# Design review: a minibinder against an ASCH domain protein

The starting design was a 93-residue helical minibinder, set against an ASCH domain-containing protein from the Terrabacteria group. All structures and binding outcomes described here came from computation; none was measured.

Target sequence, possibly one domain of the protein: MEHLVYCDKQGKVLNKLLDGSKTKIIRGAAGRKLPHSRVFAGETLYFVENDGSGMIKAKAQVKSVFNSEKMTPEESIAIIDAEAAALNLSPKQYDRWAGKKVLCIIEVENVEPIEPMEYDRQKNMDDWITVEDIHSILVGGEGGYESLRIK

Starting binder sequence: MSEEERIIRILAEVLRKEGLDASELWTEVQDMDEAEARRLARELYAALVKHAGEEAAEKFLEIMLRRGREFAKEPEQTTAYGLRYMLFEAMRQ

Here is the predicted structure of the unmutated complex.
Amino acid sequence: MEHLVYCDKQGKVLNKLLDGSKTKIIRGAAGRKLPHSRVFAGETLYFVENDGSGMIKAKAQVKSVFNSEKMTPEESIAIIDAEAAALNLSPKQYDRWAGKKVLCIIEVENVEPIEPMEYDRQKNMDDWITVEDIHSILVGGEGGYESLRIK
Amino acid sequence: MSEEERIIRILAEVLRKEGLDASELWTEVQDMDEAEARRLARELYAALVKHAGEEAAEKFLEIMLRRGREFAKEPEQTTAYGLRYMLFEAMRQ
Repeated sequence: MEHLVYCDKQGKVLNKLLDGSKTKIIRGAAGRKLPHSRVFAGETLYFVENDGSGMIKAKAQVKSVFNSEKMTPEESIAIIDAEAAALNLSPKQYDRWAGKKVLCIIEVENVEPIEPMEYDRQKNMDDWITVEDIHSILVGGEGGYESLRIK
Repeated sequence: MSEEERIIRILAEVLRKEGLDASELWTEVQDMDEAEARRLARELYAALVKHAGEEAAEKFLEIMLRRGREFAKEPEQTTAYGLRYMLFEAMRQ
């Protein structure tokens, strides 16, 4: 599987990934939500910024994944604080994730820019998208968002 | 230009007048439940009334809910998904 991952432009997330000052990505919710338990080491992440362009500008490999069990807010905060250097969150991003009861923390490696590729959002409104092949969701691609048995 | 496109452009302009960033709101909506999404929708409706008039605000609500019903997996996601759509389109302006 491959993943399209939105990076907050205001928080300079993609810049931090590219310059190496951020080596881990976080997502969290009250319960299990993508990418928790659905992203694995060796898979490719493709990065797009929330600037309206739809341009995939960089990629990386997943190095490791931490999937938490359901936690107290205090346990959640402790994990995020312990990972502070690698996560390198802006204050707004810290407030977004700190205390979420279920966390997924993804360590990345080999972050590199690529020639921009425009993806076709179609009906997908999410900021993390999992597909079998990223090329299937590009403008001019052969398929739509791969989910089993879409007709 | 379609009516939907006209309303999206009006929304983008009104957000700028309010000092709001469509990209940041789109990111925030990813985490919202319906109660939170409805509060944001009311705030945007009020901003539209203020800067663009009641007709534009009513059309925004109608379009946002129609698209929300189209894209949501469950009825309890209608407002959040309608806002995801409208804000995504506004940030492209």

Binder helix 2 ran past target Asn50 and Asp127, and its acidic residues paired with target Lys33, Lys92 and Arg96. Helix 5, with help from helix 4, lay against the target loop carrying Arg121, Lys123, Met125 and Asp126. Each variant was made from, and compared with, the incumbent, meaning the best design so far.

## Helices 2, 4 and 5 along the target loops

Gln30Phe/Phe71Tyr/Phe88Lys/Arg92Glu scored far below the starting design. Binder Gln30 had hydrogen-bonded to the backbone of target Met125 and Asp127, which a phenyl ring cannot do, and Lys88 put a positive charge where phenylalanine had touched target Arg121. Either could have hurt, but the variant had no reliable modelled placement.

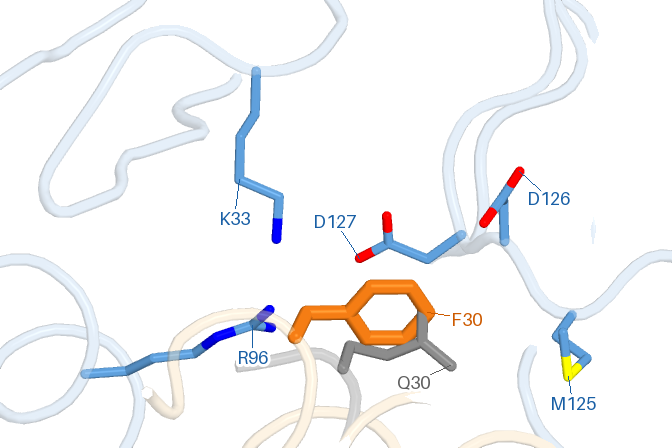
Gln30Phe is shown with the old side chain gray, the new one orange, and target residues including Lys33, Met125 and Asp127 blue. Dashes in these pictures mark polar contacts in a single prediction; a bond that most other predictions lack is treated as absent in the text.

Ser23His/Tyr81Asn/Arg84Phe/Glu89Tyr was a far poorer predicted binder. It removed the charges behind two salt bridges, binder Arg84 to target Asp126 and binder Glu89 to target Arg121. That loss was a plausible cause, though the new contacts were too uncertain to read.

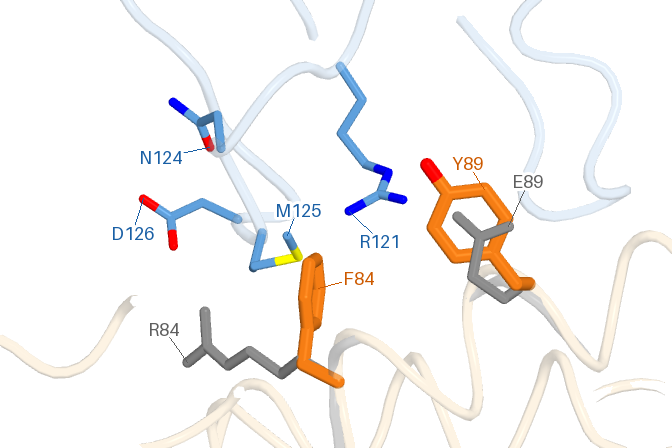
Arg84Phe and Glu89Tyr are overlaid on the incumbent's pose near target Arg121, Met125 and Asp126.

Ser23Thr/Phe71Tyr/Phe88His/Arg92Gln scored below the incumbent. In the binder, Tyr71 still touched target Lys123 and Met125, and His88 gained a hydrogen bond to target Arg121. However, Thr23 lacked serine's bond to the target Asn50 backbone, Gln92 made no lasting contact, and Glu28 lost its salt bridge to target Lys92. The cost could not be assigned to one change.

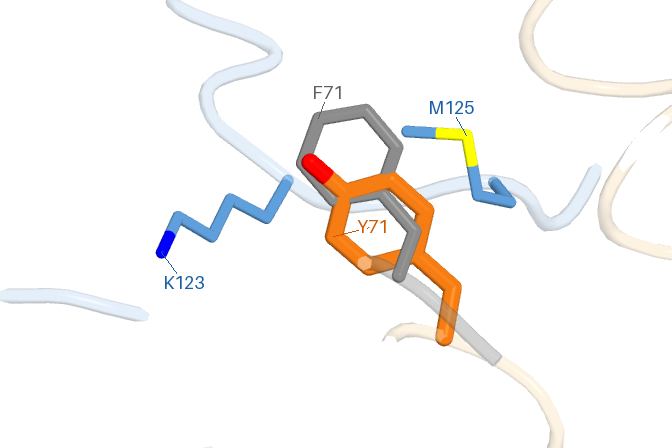
Phe71Tyr appears beside target Lys123 and Met125.

## Around target Asn50, Arg121 and Tyr6

Ser23Glu alone scored far below the incumbent. Glutamate still touched target Asn50, but serine's hydrogen bond to that backbone disappeared, as did binder Glu28's salt bridge to target Lys92. A small hydroxyl may have suited this spot better than a long carboxylate, which cannot donate a hydrogen bond.

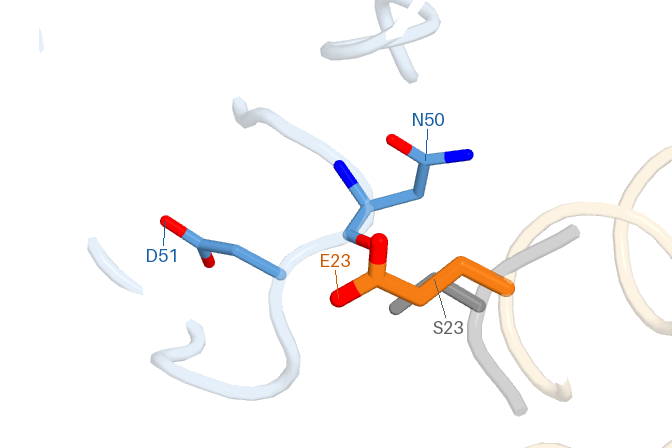
Ser23Glu is drawn with target Asn50 and Asp51.

Phe88Val gave a poorer predicted binder. Both side chains rested against target Arg121, so the contacts explained little; the smaller valine presumably covered less surface.

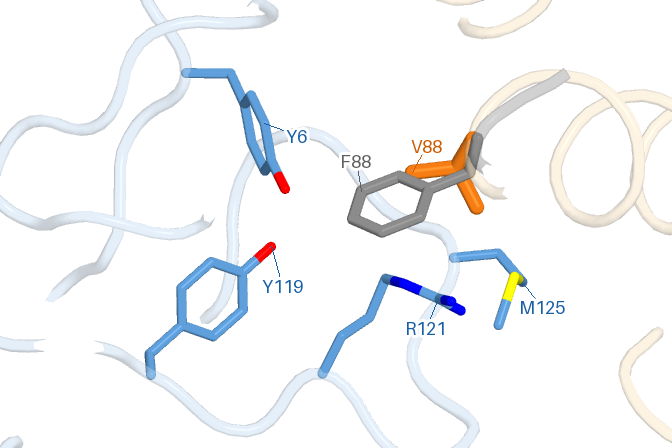
Phe88Val sits among target Tyr6, Tyr119, Arg121 and Met125.

With Ser23Gln, the design scored below the incumbent. Glutamine kept the hydrogen bond to the target Asn50 backbone, so that bond alone could not explain serine's advantage. As with threonine and glutamate here, binder Glu28 lost target Lys92, suggesting that larger residues nudged helix 2.

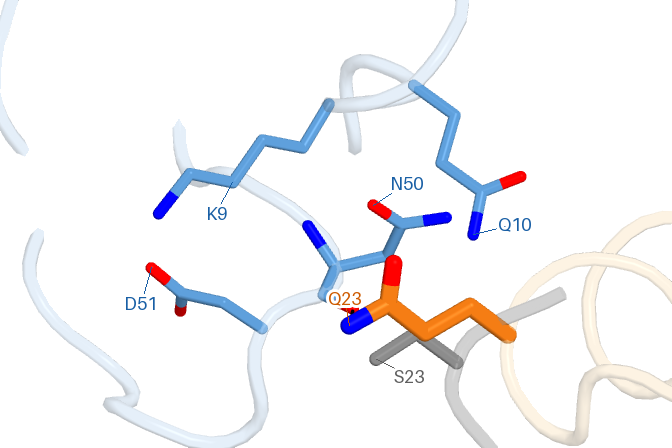
Ser23Gln is shown near target Gln10, Asn50 and Asp51.

Trp26Phe was a poorer predicted binder. Tryptophan had spanned target Tyr6, Asn50 and Asp127, whereas phenylalanine reached only Tyr6. New hydrogen bonds from helix 2 to target Gln10 and Arg96 apparently did not make up for the smaller ring.

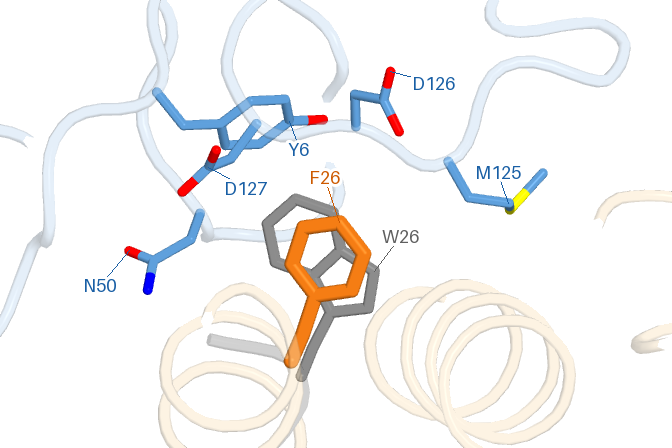
Trp26Phe appears with target Tyr6, Asn50 and Asp127.

## Helix 5 and the target's Met125 loop

Glu24Asp/Tyr81Arg/Arg84Ser/Phe88Asn scored far below the incumbent. No dependable complex emerged. The short polar residues at binder positions 84 and 88 probably gave up the salt bridge to target Asp126 and packing against target Met125 and Arg121.

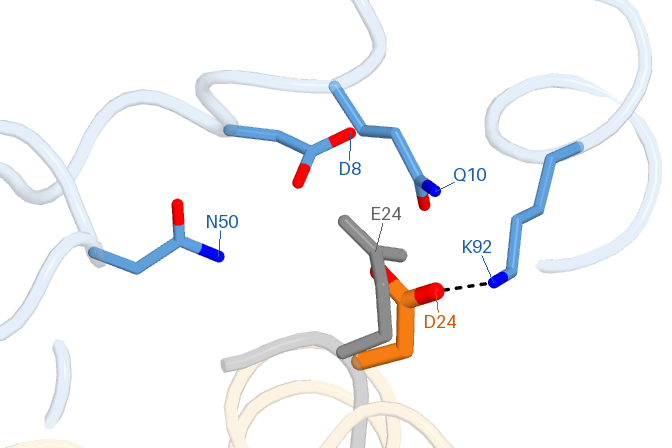
Glu24Asp is drawn near target Asp8, Gln10 and Lys92.

Ser23Thr/Phe71Ile/Arg84Glu/Phe88Ile was a much poorer predicted binder. Its placement was also uncertain. Reversing the charge of binder Arg84 could have turned attraction to target Asp126 into repulsion, though two aromatic rings were removed at the same time.

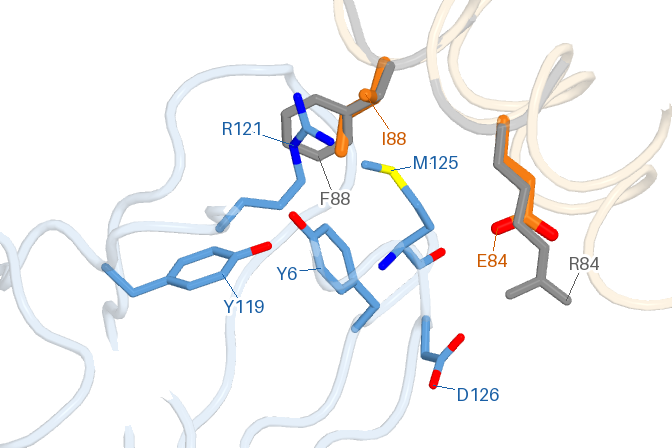
Arg84Glu and Phe88Ile are overlaid on the incumbent's pose beside target Arg121, Met125 and Asp126.

Tyr81Arg scored about level with the incumbent and was not kept. Tyrosine had touched target Met125 and hydrogen-bonded to target Asp126; arginine formed a salt bridge with that aspartate instead. Binder Arg84 lost its contacts with target Met125 while binder Trp26 and Phe88 gained some, perhaps an even trade.

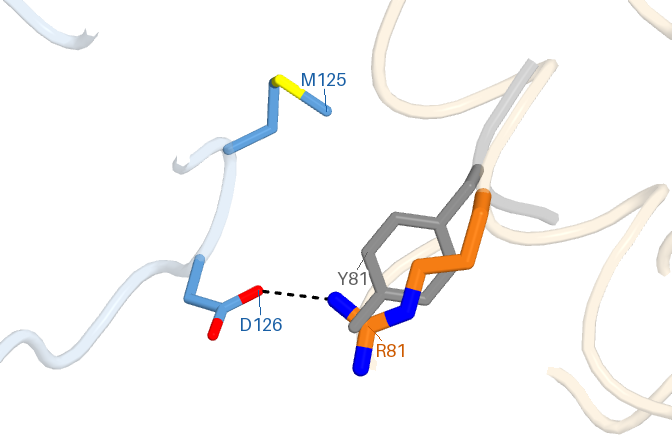
Tyr81Arg is shown with target Met125 and Asp126.

Arg92Leu scored above the starting design and became the incumbent. Leucine kept the contact with target Gly52 and removed a positive charge near target Arg121, probably relieving repulsion. Elsewhere, helix 2 gained hydrogen bonds to target Arg96 and Trp97, while binder Ser23 lost its bond to target Asn50.

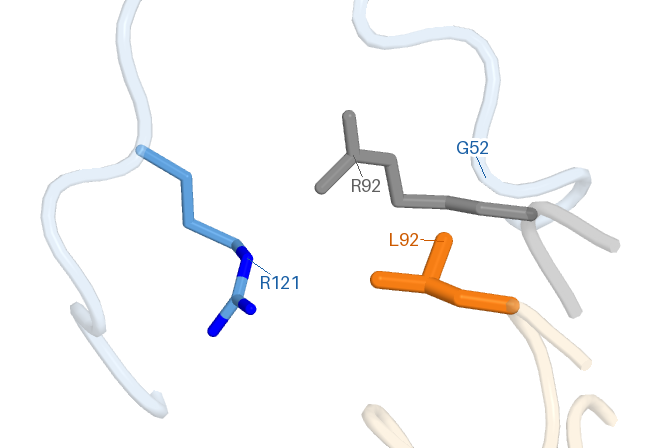
Arg92Leu appears beside target Gly52 and Arg121.

## Helix 2 and the target's basic patch

Glu24Asp/Trp26Tyr/Glu36Asp/Tyr81Ser was a better predicted binder than the Leu92 incumbent, and all four changes were carried forward. The binder shifted on the target. Its Glu24 had paired with target Lys92 but lain near target Asp8; Asp24 avoided that like charge and paired with both target Lys92 and Arg96. Binder Tyr26 hydrogen-bonded to the backbone of target Met125 and Asp127, where tryptophan had only packed against the surface.

Binder position 36 lost its salt bridge to target Lys100, and binder Ser81 merely grazed target Met125, without tyrosine's bond to target Asp126. Binder Ser23 and Thr27 left target Asn50, and both now met target Arg96. The new contacts at positions 24 and 26 looked favorable, but no variant isolated either change.

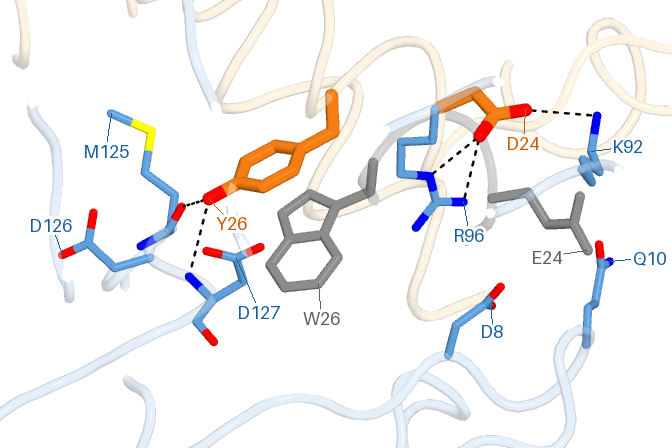
Trp26Tyr and Glu24Asp are drawn with target Lys92, Arg96, Met125 and Asp127.

## The tip of helix 5

Leu92Lys scored far below the new incumbent. In the shifted pose, leucine had lain against target Asn50 and Arg121, its backbone hydrogen-bonded to that of target Gly52. The lysine variant could not be placed reliably, but like the original arginine it suggested that positive charge was unwelcome here.

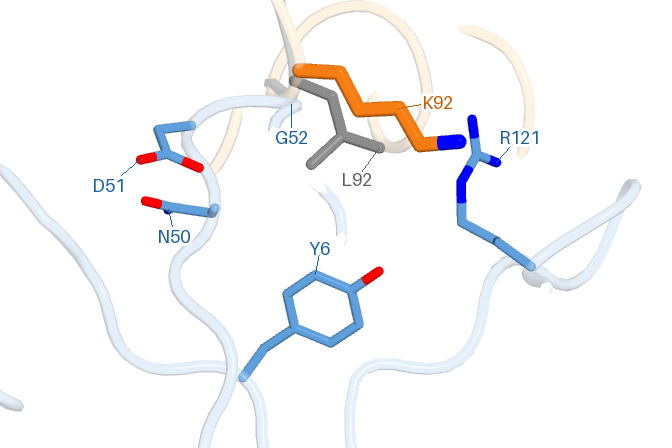
Leu92Lys is overlaid on the incumbent's pose near target Asn50, Gly52 and Arg121.

## The contact faces of helices 2 and 5

Thr27Asp made a far poorer predicted binder. Threonine had nestled against target Arg96 and Trp97. Aspartate gained a salt bridge to the arginine, but lost the tryptophan and sat near target Asp127. Binder Tyr26 also lost its bond to that aspartate's backbone, and binder Glu28 its pairing with target Lys100. Repulsion and disturbed neighbors probably outweighed the new bridge.

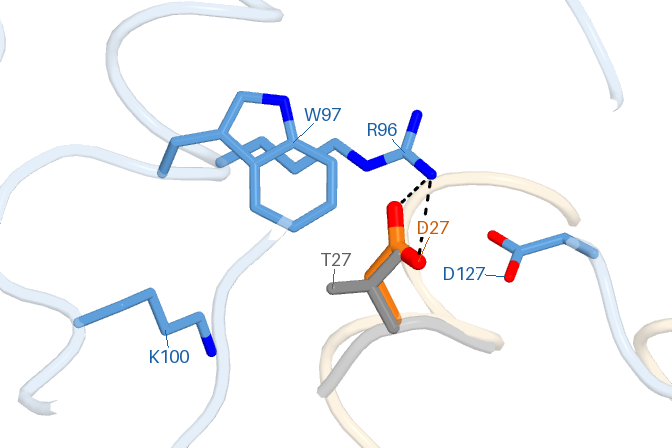
Thr27Asp sits among target Arg96, Trp97, Lys100 and Asp127.

Asp31Leu/Lys73Gly/Ser81Arg/Glu89Ala scored far below the incumbent. Binder Leu31 still touched target Ala29 and Ala30, but lacked aspartate's hydrogen bond to the Ala30 backbone and its salt bridge to target Lys100. Binder Ala89 gave up the bridge to target Arg121, and binder Arg81 approached the like charge of target Arg149. Position 73 had no persistent contact either way. The lost polar pairs were likely contributors, though untested separately.

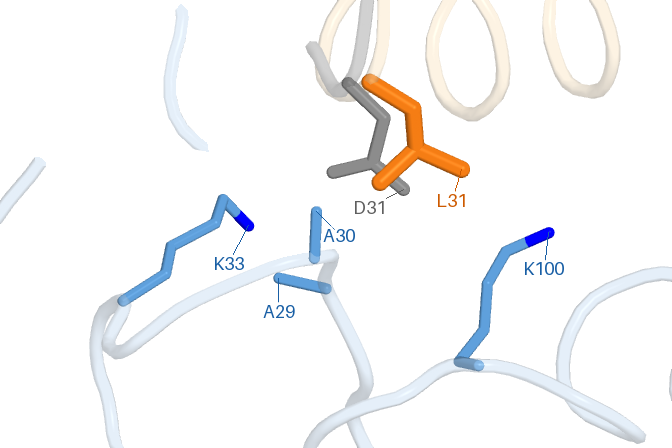
Asp31Leu is shown with target Ala29, Ala30, Lys33 and Lys100.

Tyr26Ile/Arg84Phe/Tyr85Phe/Glu89Trp was a much poorer predicted binder. It yielded no trustworthy pose. Hydrophobic residues had replaced side chains that bonded to the backbone of target Met125 and Asp127 and paired with target Asp126 and Arg121, suggesting that bulk could not stand in for those interactions.

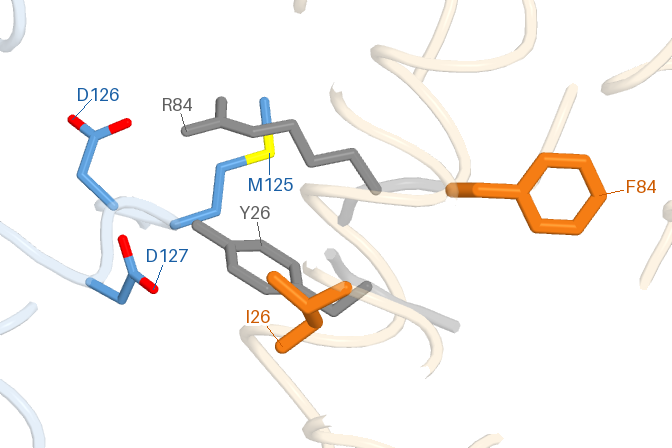
Tyr26Ile and Arg84Phe are overlaid on the incumbent's pose beside target Met125, Asp126 and Asp127.

## The whole interface

The best design carried Glu24Asp/Trp26Tyr/Glu36Asp/Tyr81Ser/Arg92Leu. It scored far above the start, with a confidently modelled interface.

Final binder sequence: MSEEERIIRILAEVLRKEGLDASDLYTEVQDMDEADARRLARELYAALVKHAGEEAAEKFLEIMLRRGREFAKEPEQTTASGLRYMLFEAMLQ

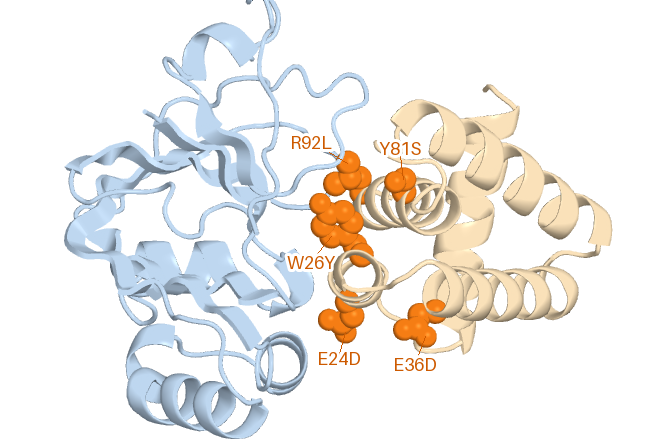
The final complex shows the target in pale blue and the binder in pale orange, with side chains that differ from the start as orange spheres.

The predictions favored a binder that held the target loop from Arg121 to Asp127 with both packing and polar bonds. On the binder, that meant a hydrogen-bonding aromatic at 26, arginine at 84, glutamate at 89, phenylalanine at 88 and leucine at 92, with Phe71 and Tyr85 against target Met125. Along helix 2, the favored design offered acids at 24, 28 and 31 to target Lys92, Arg96 and Lys100, with a small serine at 23 and a neutral threonine at 27. Binder position 81 appeared more tolerant.

Single changes argued against longer side chains at 23, smaller nonpolar ones at 26 or 88, negative charge at 27 and positive charge at 92. The predictions also disfavored removing the charges at 31, 84 and 89, though that evidence came only from combined changes.